Fitting a minibinder to a PepSY domain-containing protein

The surface covered by the binder consisted of an exposed strand edge, the sheet beside it and one face of a neighbouring helix. It belonged to a PepSY domain-containing protein from Archangium, of which the sequence below may represent a single domain. All structures and outcomes here were computed, with no binding measurements behind them.

Target sequence: MYPEPPNSVQQELGYRDVVRIGQEYAVSSGYDVVEVAEAVQVRPNYWRIRFGLAPQGSGRLLDVEFDQAQRQVVGSTEVGGAAGRVTPGP

Starting minibinder, 64 residues: ESSFRVYRLEAFELNGKSYYLAEVIDKNGNEYLIIFPASSKRVRFYLQDGDDEYAFEFDKEDLQ

Structure prediction before any mutation:
Amino acid sequence: MYPEPPNSVQQELGYRDVVRIGQEYAVSSGYDVVEVAEAVQVRPNYWRIRFGLAPQGSGRLLDVEFDQAQRQVVGSTEVGGAAGRVTPGP
Amino acid sequence: ESSFRVYRLEAFELNGKSYYLAEVIDKNGNEYLIIFPASSKRVRFYLQDGDDEYAFEFDKEDLQ
Repeated sequence: MYPEPPNSVQQELGYRDVVRIGQEYAVSSGYDVVEVAEAVQVRPNYWRIRFGLAPQGSGRLLDVEFDQAQRQVVGSTEVGGAAGRVTPGP
Repeated sequence: ESSFRVYRLEAFELNGKSYYLAEVIDKNGNEYLIIFPASSKRVRFYLQDGDDEYAFEFDKEDLQ
């Protein structure tokens, strides 16, 4: 056992890699990502990354689900201002 | 609050914006990693359990 695994870092991918890959997916899918609004490891080897979308403050969000074990995005869903609402408020 | 305990914060930058990584343990011993903007006053994240989604929020000042 040459390297000790860090007690907070996932097996092969770090959290920066998870966020980077998720953002690359969102941008390649045509979304204009302005920030990471939040991300959470919802269970081992599985992340949900919530990106804020342009325009800033619009309430538009994109949830990207990332399987860390498979090292790939497994789904995405636009939520927030556009999800279930026709227009953002007045 | 006593429902969650944060035991590590780590800062990083992405695209010129600062974020925190936090390691959080709930009262059942489940460990989570969360990322949120360093400028946020309120930390929000969600967990999926079957068809249900838990959402929990706390002020950044309550992370100790």

The binder's third strand paired with the target's edge through backbone hydrogen bonds, L33 to target Q41 and I35 to target A39. Binder E10, F12, L21 and I35 gathered around Y15 on the target helix. Each step was made on the best design so far, called the reference, and compared with it.

The first step, E31N/F36Y/L47I, left predicted affinity about the same. On the binder's fourth strand, L47 had only grazed target V40, whereas isoleucine rested against V40 and V42. Position 36 lost a marginal contact with target A37, and position 31 had no steady partner. The added nonpolar contact brought no net benefit, and the starting design remained the reference.

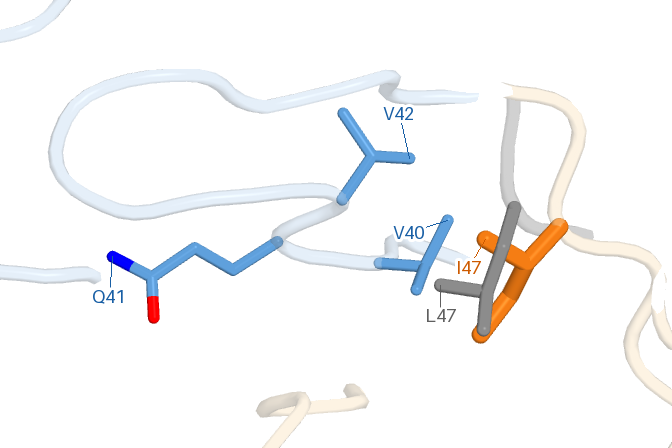
L47I beside target V40, Q41 and V42, with the old side chain gray, the new one orange and target residues blue. In every panel, a dashed line is a polar contact in that particular model; the text goes by what most predictions agree on, which may be fewer bonds.

With Y19W/L33Y/Q48F, predicted affinity fell sharply. Binder Y19 had hydrogen-bonded to the backbone of target V36, and L33 had lain against target Q41 and W47, while Q48 had no regular contact. The variant could not be placed reliably. Loss of the tyrosine hydroxyl or crowding at the paired strand may have been responsible.

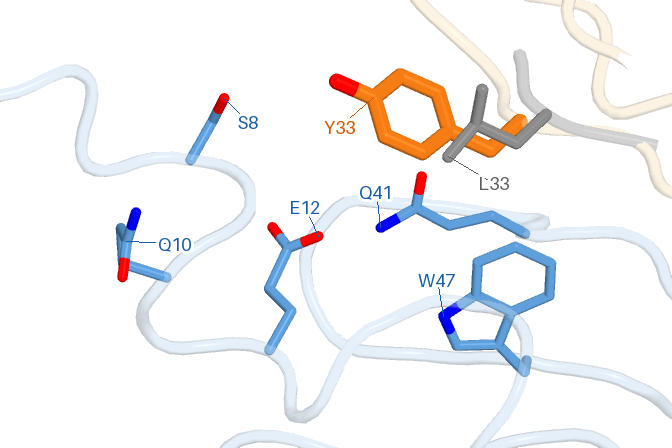
L33Y with target Q10, Q41 and W47.

The modelled interface deteriorated severely under L21P/I34T/F45N, leaving no dependable binding geometry. Binder L21 had touched target Y15, while I34 and F45 had covered target V40. Proline lacks the backbone hydrogen used in strand pairing and may have disrupted the binder's second strand, while the other substitutions reduced the nonpolar surface available to V40.

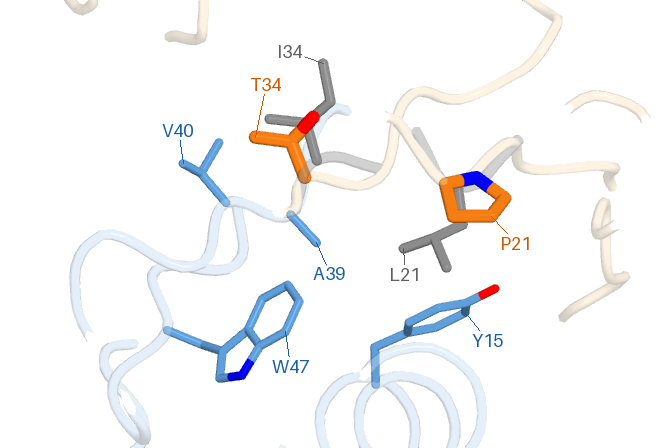
I34T and L21P with target Y15, A39, V40 and W47.

A11V/L14F made little difference to predicted affinity. On the first strand, binder L14 had met target V19, and phenylalanine also reached R20, Q23 and V36; position 11 stayed out of the interface. Binder E10 gained a salt bridge to target R16, while K17 lost its packing against target E35. Broader coverage of the helix was not enough to replace the reference.

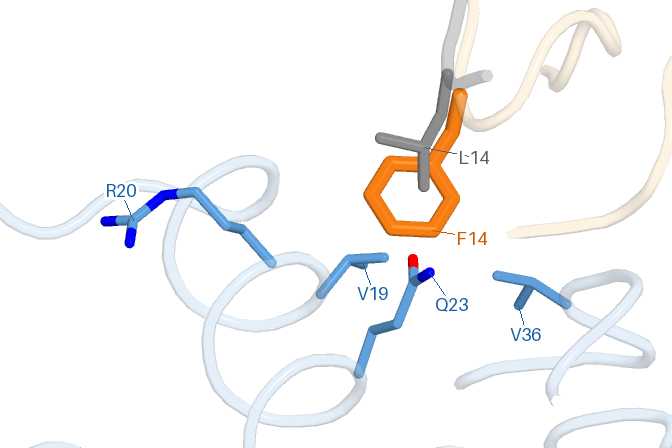
L14F among target V19, R20, Q23 and V36.

Next came A11T/A55S, and predicted affinity held steady. Neither position, on the first and fifth strands, engaged the target before or after acquiring a hydroxyl. Binder K17 again lost its packing with target E35, at no evident cost.

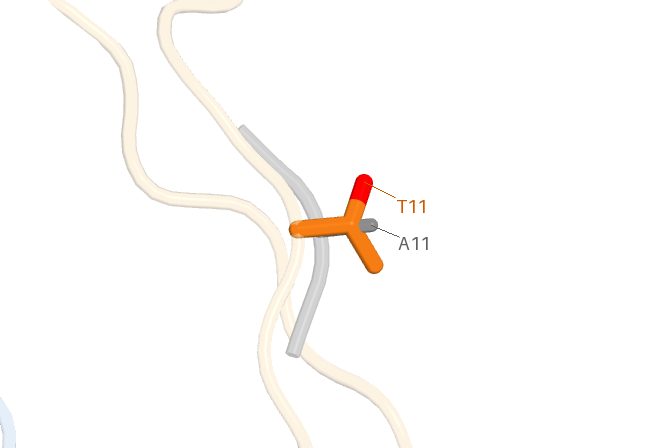
A11T, with no target residue near enough to draw.

L33Q/L47V/Q48M left the modelled interface about as good as before. Binder Q33 kept the backbone bond to target Q41 and the contact with W47, although it no longer packed against Q41. Binder V47 and M48 merely brushed the target around V42. Because strand pairing uses main-chain atoms, it can survive a change in side-chain polarity.

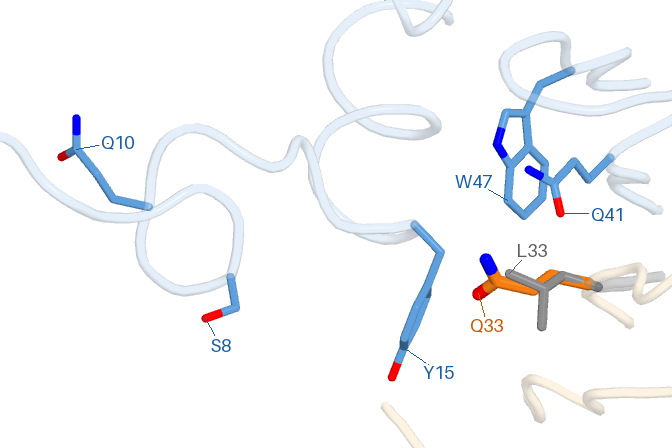
L33Q with target Y15, Q41 and W47.

After L21Y/I34F, predicted affinity was essentially unchanged. The new rings took over the partners of the aliphatic side chains, target Y15 for position 21 and target V40 for position 34. Both sites apparently had room for an aromatic group.

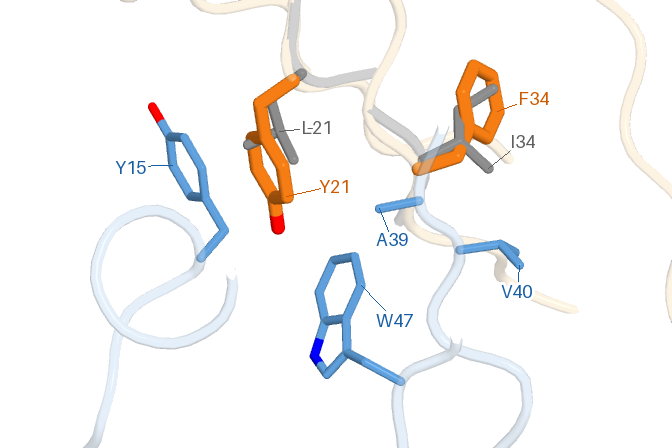
L21Y and I34F beside target Y15, A39, V40 and W47.

L14V/Y19S/R44M produced a steep fall in predicted affinity, with no trustworthy model of the complex. Binder L14 had contacted target V19, binder Y19 had both packed against and hydrogen-bonded to target V36, and R44 had lightly met target E38. Valine and serine may have been too short to reach their partners, though the arginine substitution could also have contributed.

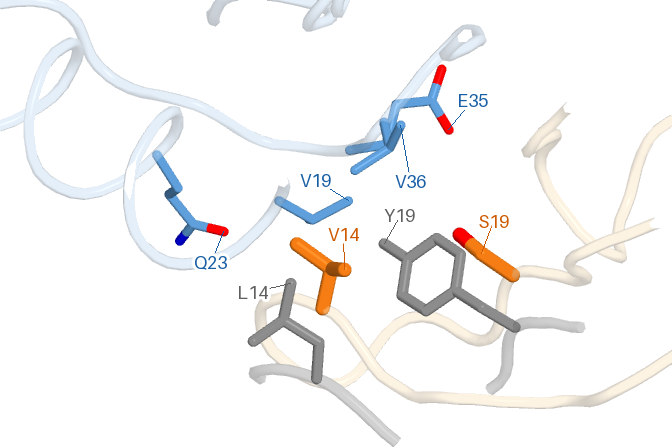
L14V and Y19S with target V19, Q23, E35 and V36.

Predicted affinity scarcely moved with L33M/Y46Q/Q48D. Methionine, flexible and nonpolar, reproduced leucine's contacts with target Q41 and W47. On the binder's fourth strand, position 46 stayed at the fringe of target R48 and position 48 had no lasting contact, which may explain their tolerance.

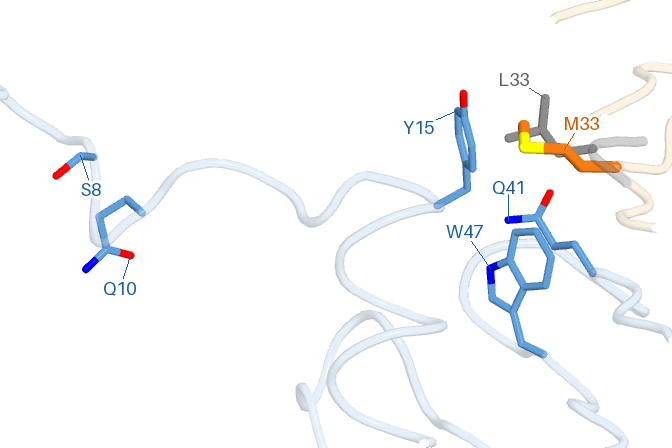
L33M near target Y15, Q41 and W47.

The step combining L14F/K17L/L33Q gave about the same predicted affinity as the reference. Binder F14 spread over target V19, R20 and Q23, E10 again paired with target R16, and Q33 preserved the strand pairing. Binder L17 still touched target E35 but could not form lysine's salt bridge. Gains and losses may have cancelled, or each may have been small.

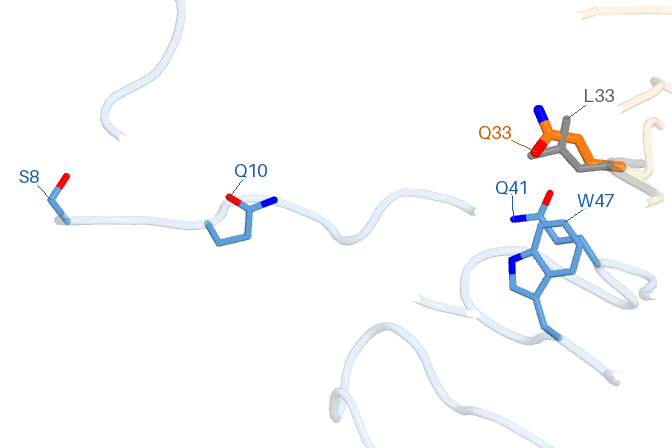
L33Q with target S8, Q10, Q41 and W47.

L33Q/Y54K neither raised nor lowered predicted affinity appreciably. Here glutamine retained the backbone bond and lay against both target Q41 and W47, while binder position 54, on the fifth strand, stayed uninvolved. The reference was still the starting design.

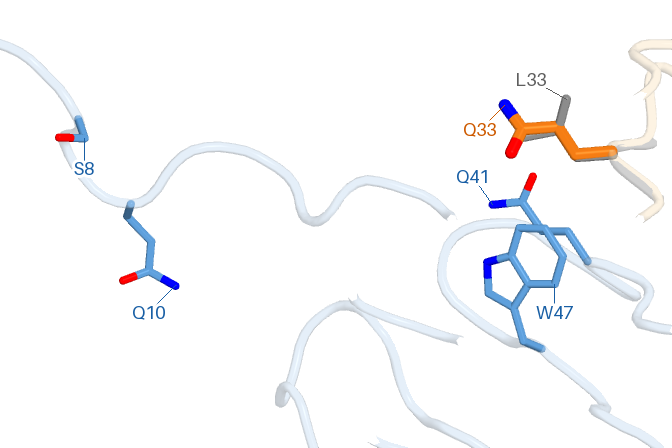
L33Q alongside target Q41 and W47.

With K17Y/L33T, the modelled interface deteriorated. Binder Y17 exchanged the salt bridge and packing at target E35 for a hydrogen bond to the backbone of target V34. Binder T33 kept leucine's contacts and added a hydrogen bond to target Q41, but the binder shifted on the target. Since the salt bridge had been lost earlier without net harm, the shift offered a likelier explanation. The variant was set aside.

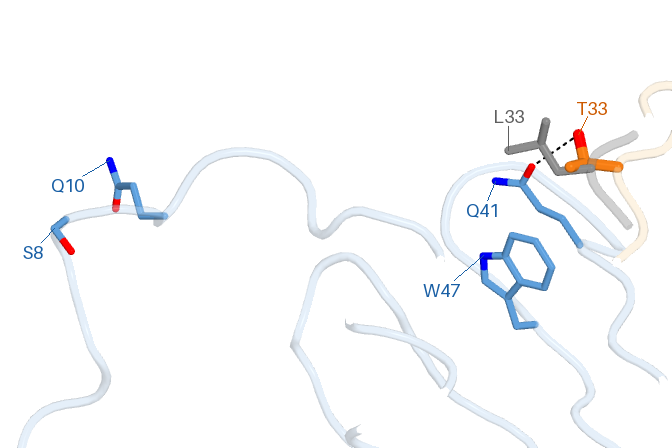
L33T with target S8, Q10, Q41 and W47.

L21F/I34S/D59K raised predicted affinity and became the reference. Binder F21 lay against target Y15, as leucine had. Binder S34 only skimmed target A39 and V40, and Y46 now settled against V40; position 59 made no steady contact. Aromatic packing at Y15 may have helped, or the small serine may have made room for Y46, but no substitution was tested alone.

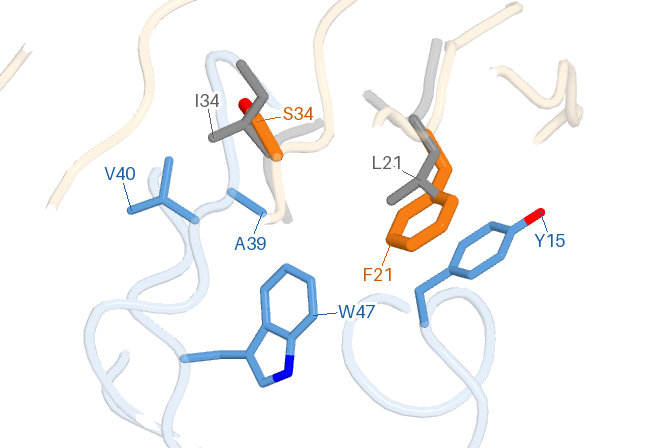
L21F and I34S with target Y15, A39, V40 and W47.

On this new background, E10D/L14V/R44K sent predicted affinity far down, and the binder's placement became uncertain. In the reference, binder E10 hydrogen-bonded to target Y15, L14 sat loosely by target V19, and R44 formed a salt bridge with target E38, close to the like-charged R50. Each substitution preserved chemical class but shortened the side chain, suggesting that reach mattered somewhere in this set.

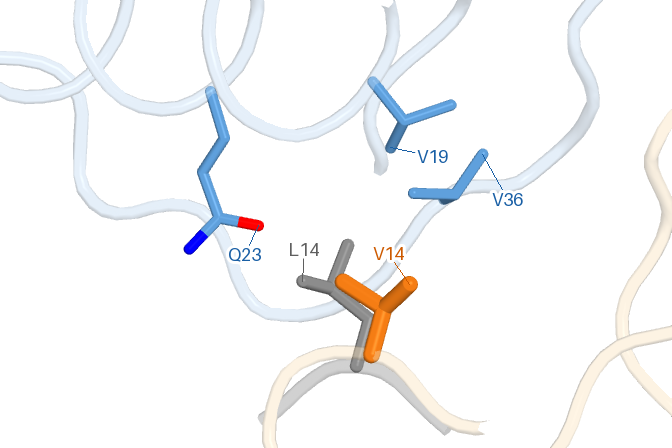
L14V, laid onto the earlier design's pose, with target V19, Q23 and V36.

E10D/F21N/R44L also caused a large fall in predicted affinity, and no credible bound arrangement emerged. Aspartate and asparagine may have weakened the hydrogen bonding and packing around target Y15, and leucine could not pair with the charge of target E38. E10D was shared with the preceding step, which made it suspect without establishing its role.

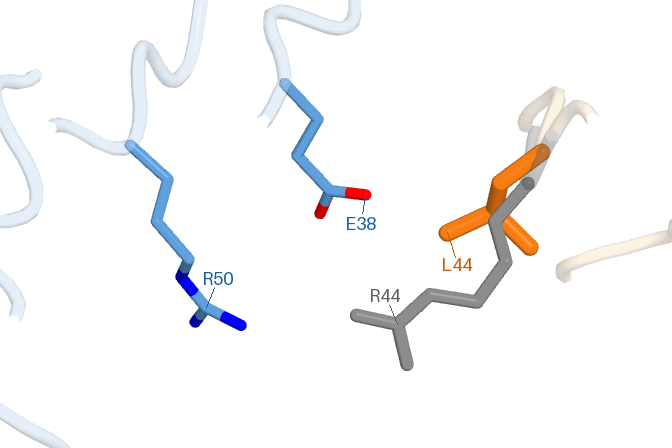
R44L beside target E38 and R50.

With E1S/Y7Q, predicted affinity rose, and both substitutions were kept. Neither the binder's terminal residue nor position 7, on its first strand, held a steady contact with the target before or after, so the contacts did not explain the gain.

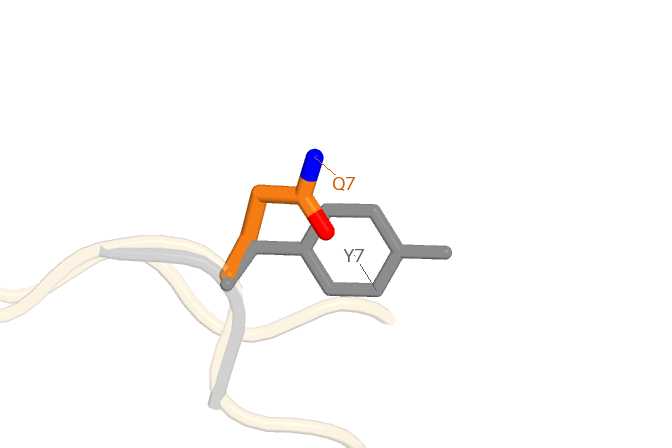
Y7Q, with no target residue close enough to show.

The best design overall carried E1S/Y7Q/L21F/I34S/D59K. Its predicted affinity stood far above that of the start, and its interface was modelled with confidence.

Final sequence: SSSFRVQRLEAFELNGKSYYFAEVIDKNGNEYLSIFPASSKRVRFYLQDGDDEYAFEFKKEDLQ

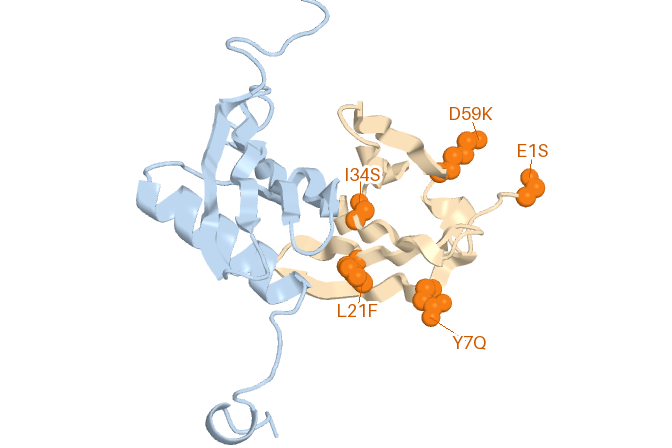
The final complex, with the target pale blue, the binder pale orange and side chains differing from the start as orange spheres.

Taken together, the predictions favored a binder strand paired with target A39 and Q41, with isoleucine at position 35 and leucine, methionine or glutamine at 33 against target W47. Around target Y15, they favored glutamate at binder position 10 and large, mostly nonpolar side chains at 12 and 21, both phenylalanine in the best design. Leucine or phenylalanine at 14 suited target V19, and tyrosine at binder position 19 reached the backbone of target V36. Across the sheet, the best model combined a small S34 with Y46 lying over target V40, V42 and R48, alongside salt bridges from binder R44 to target E38 and from binder E53 to target R48.

The predictions disfavored combinations that shortened binder positions 10, 14 or 19, replaced R44, put proline or asparagine at 21, or joined Y19W with L33Y or K17Y with L33T, although none of these substitutions was isolated. Extra contacts alone did not reliably raise predicted affinity.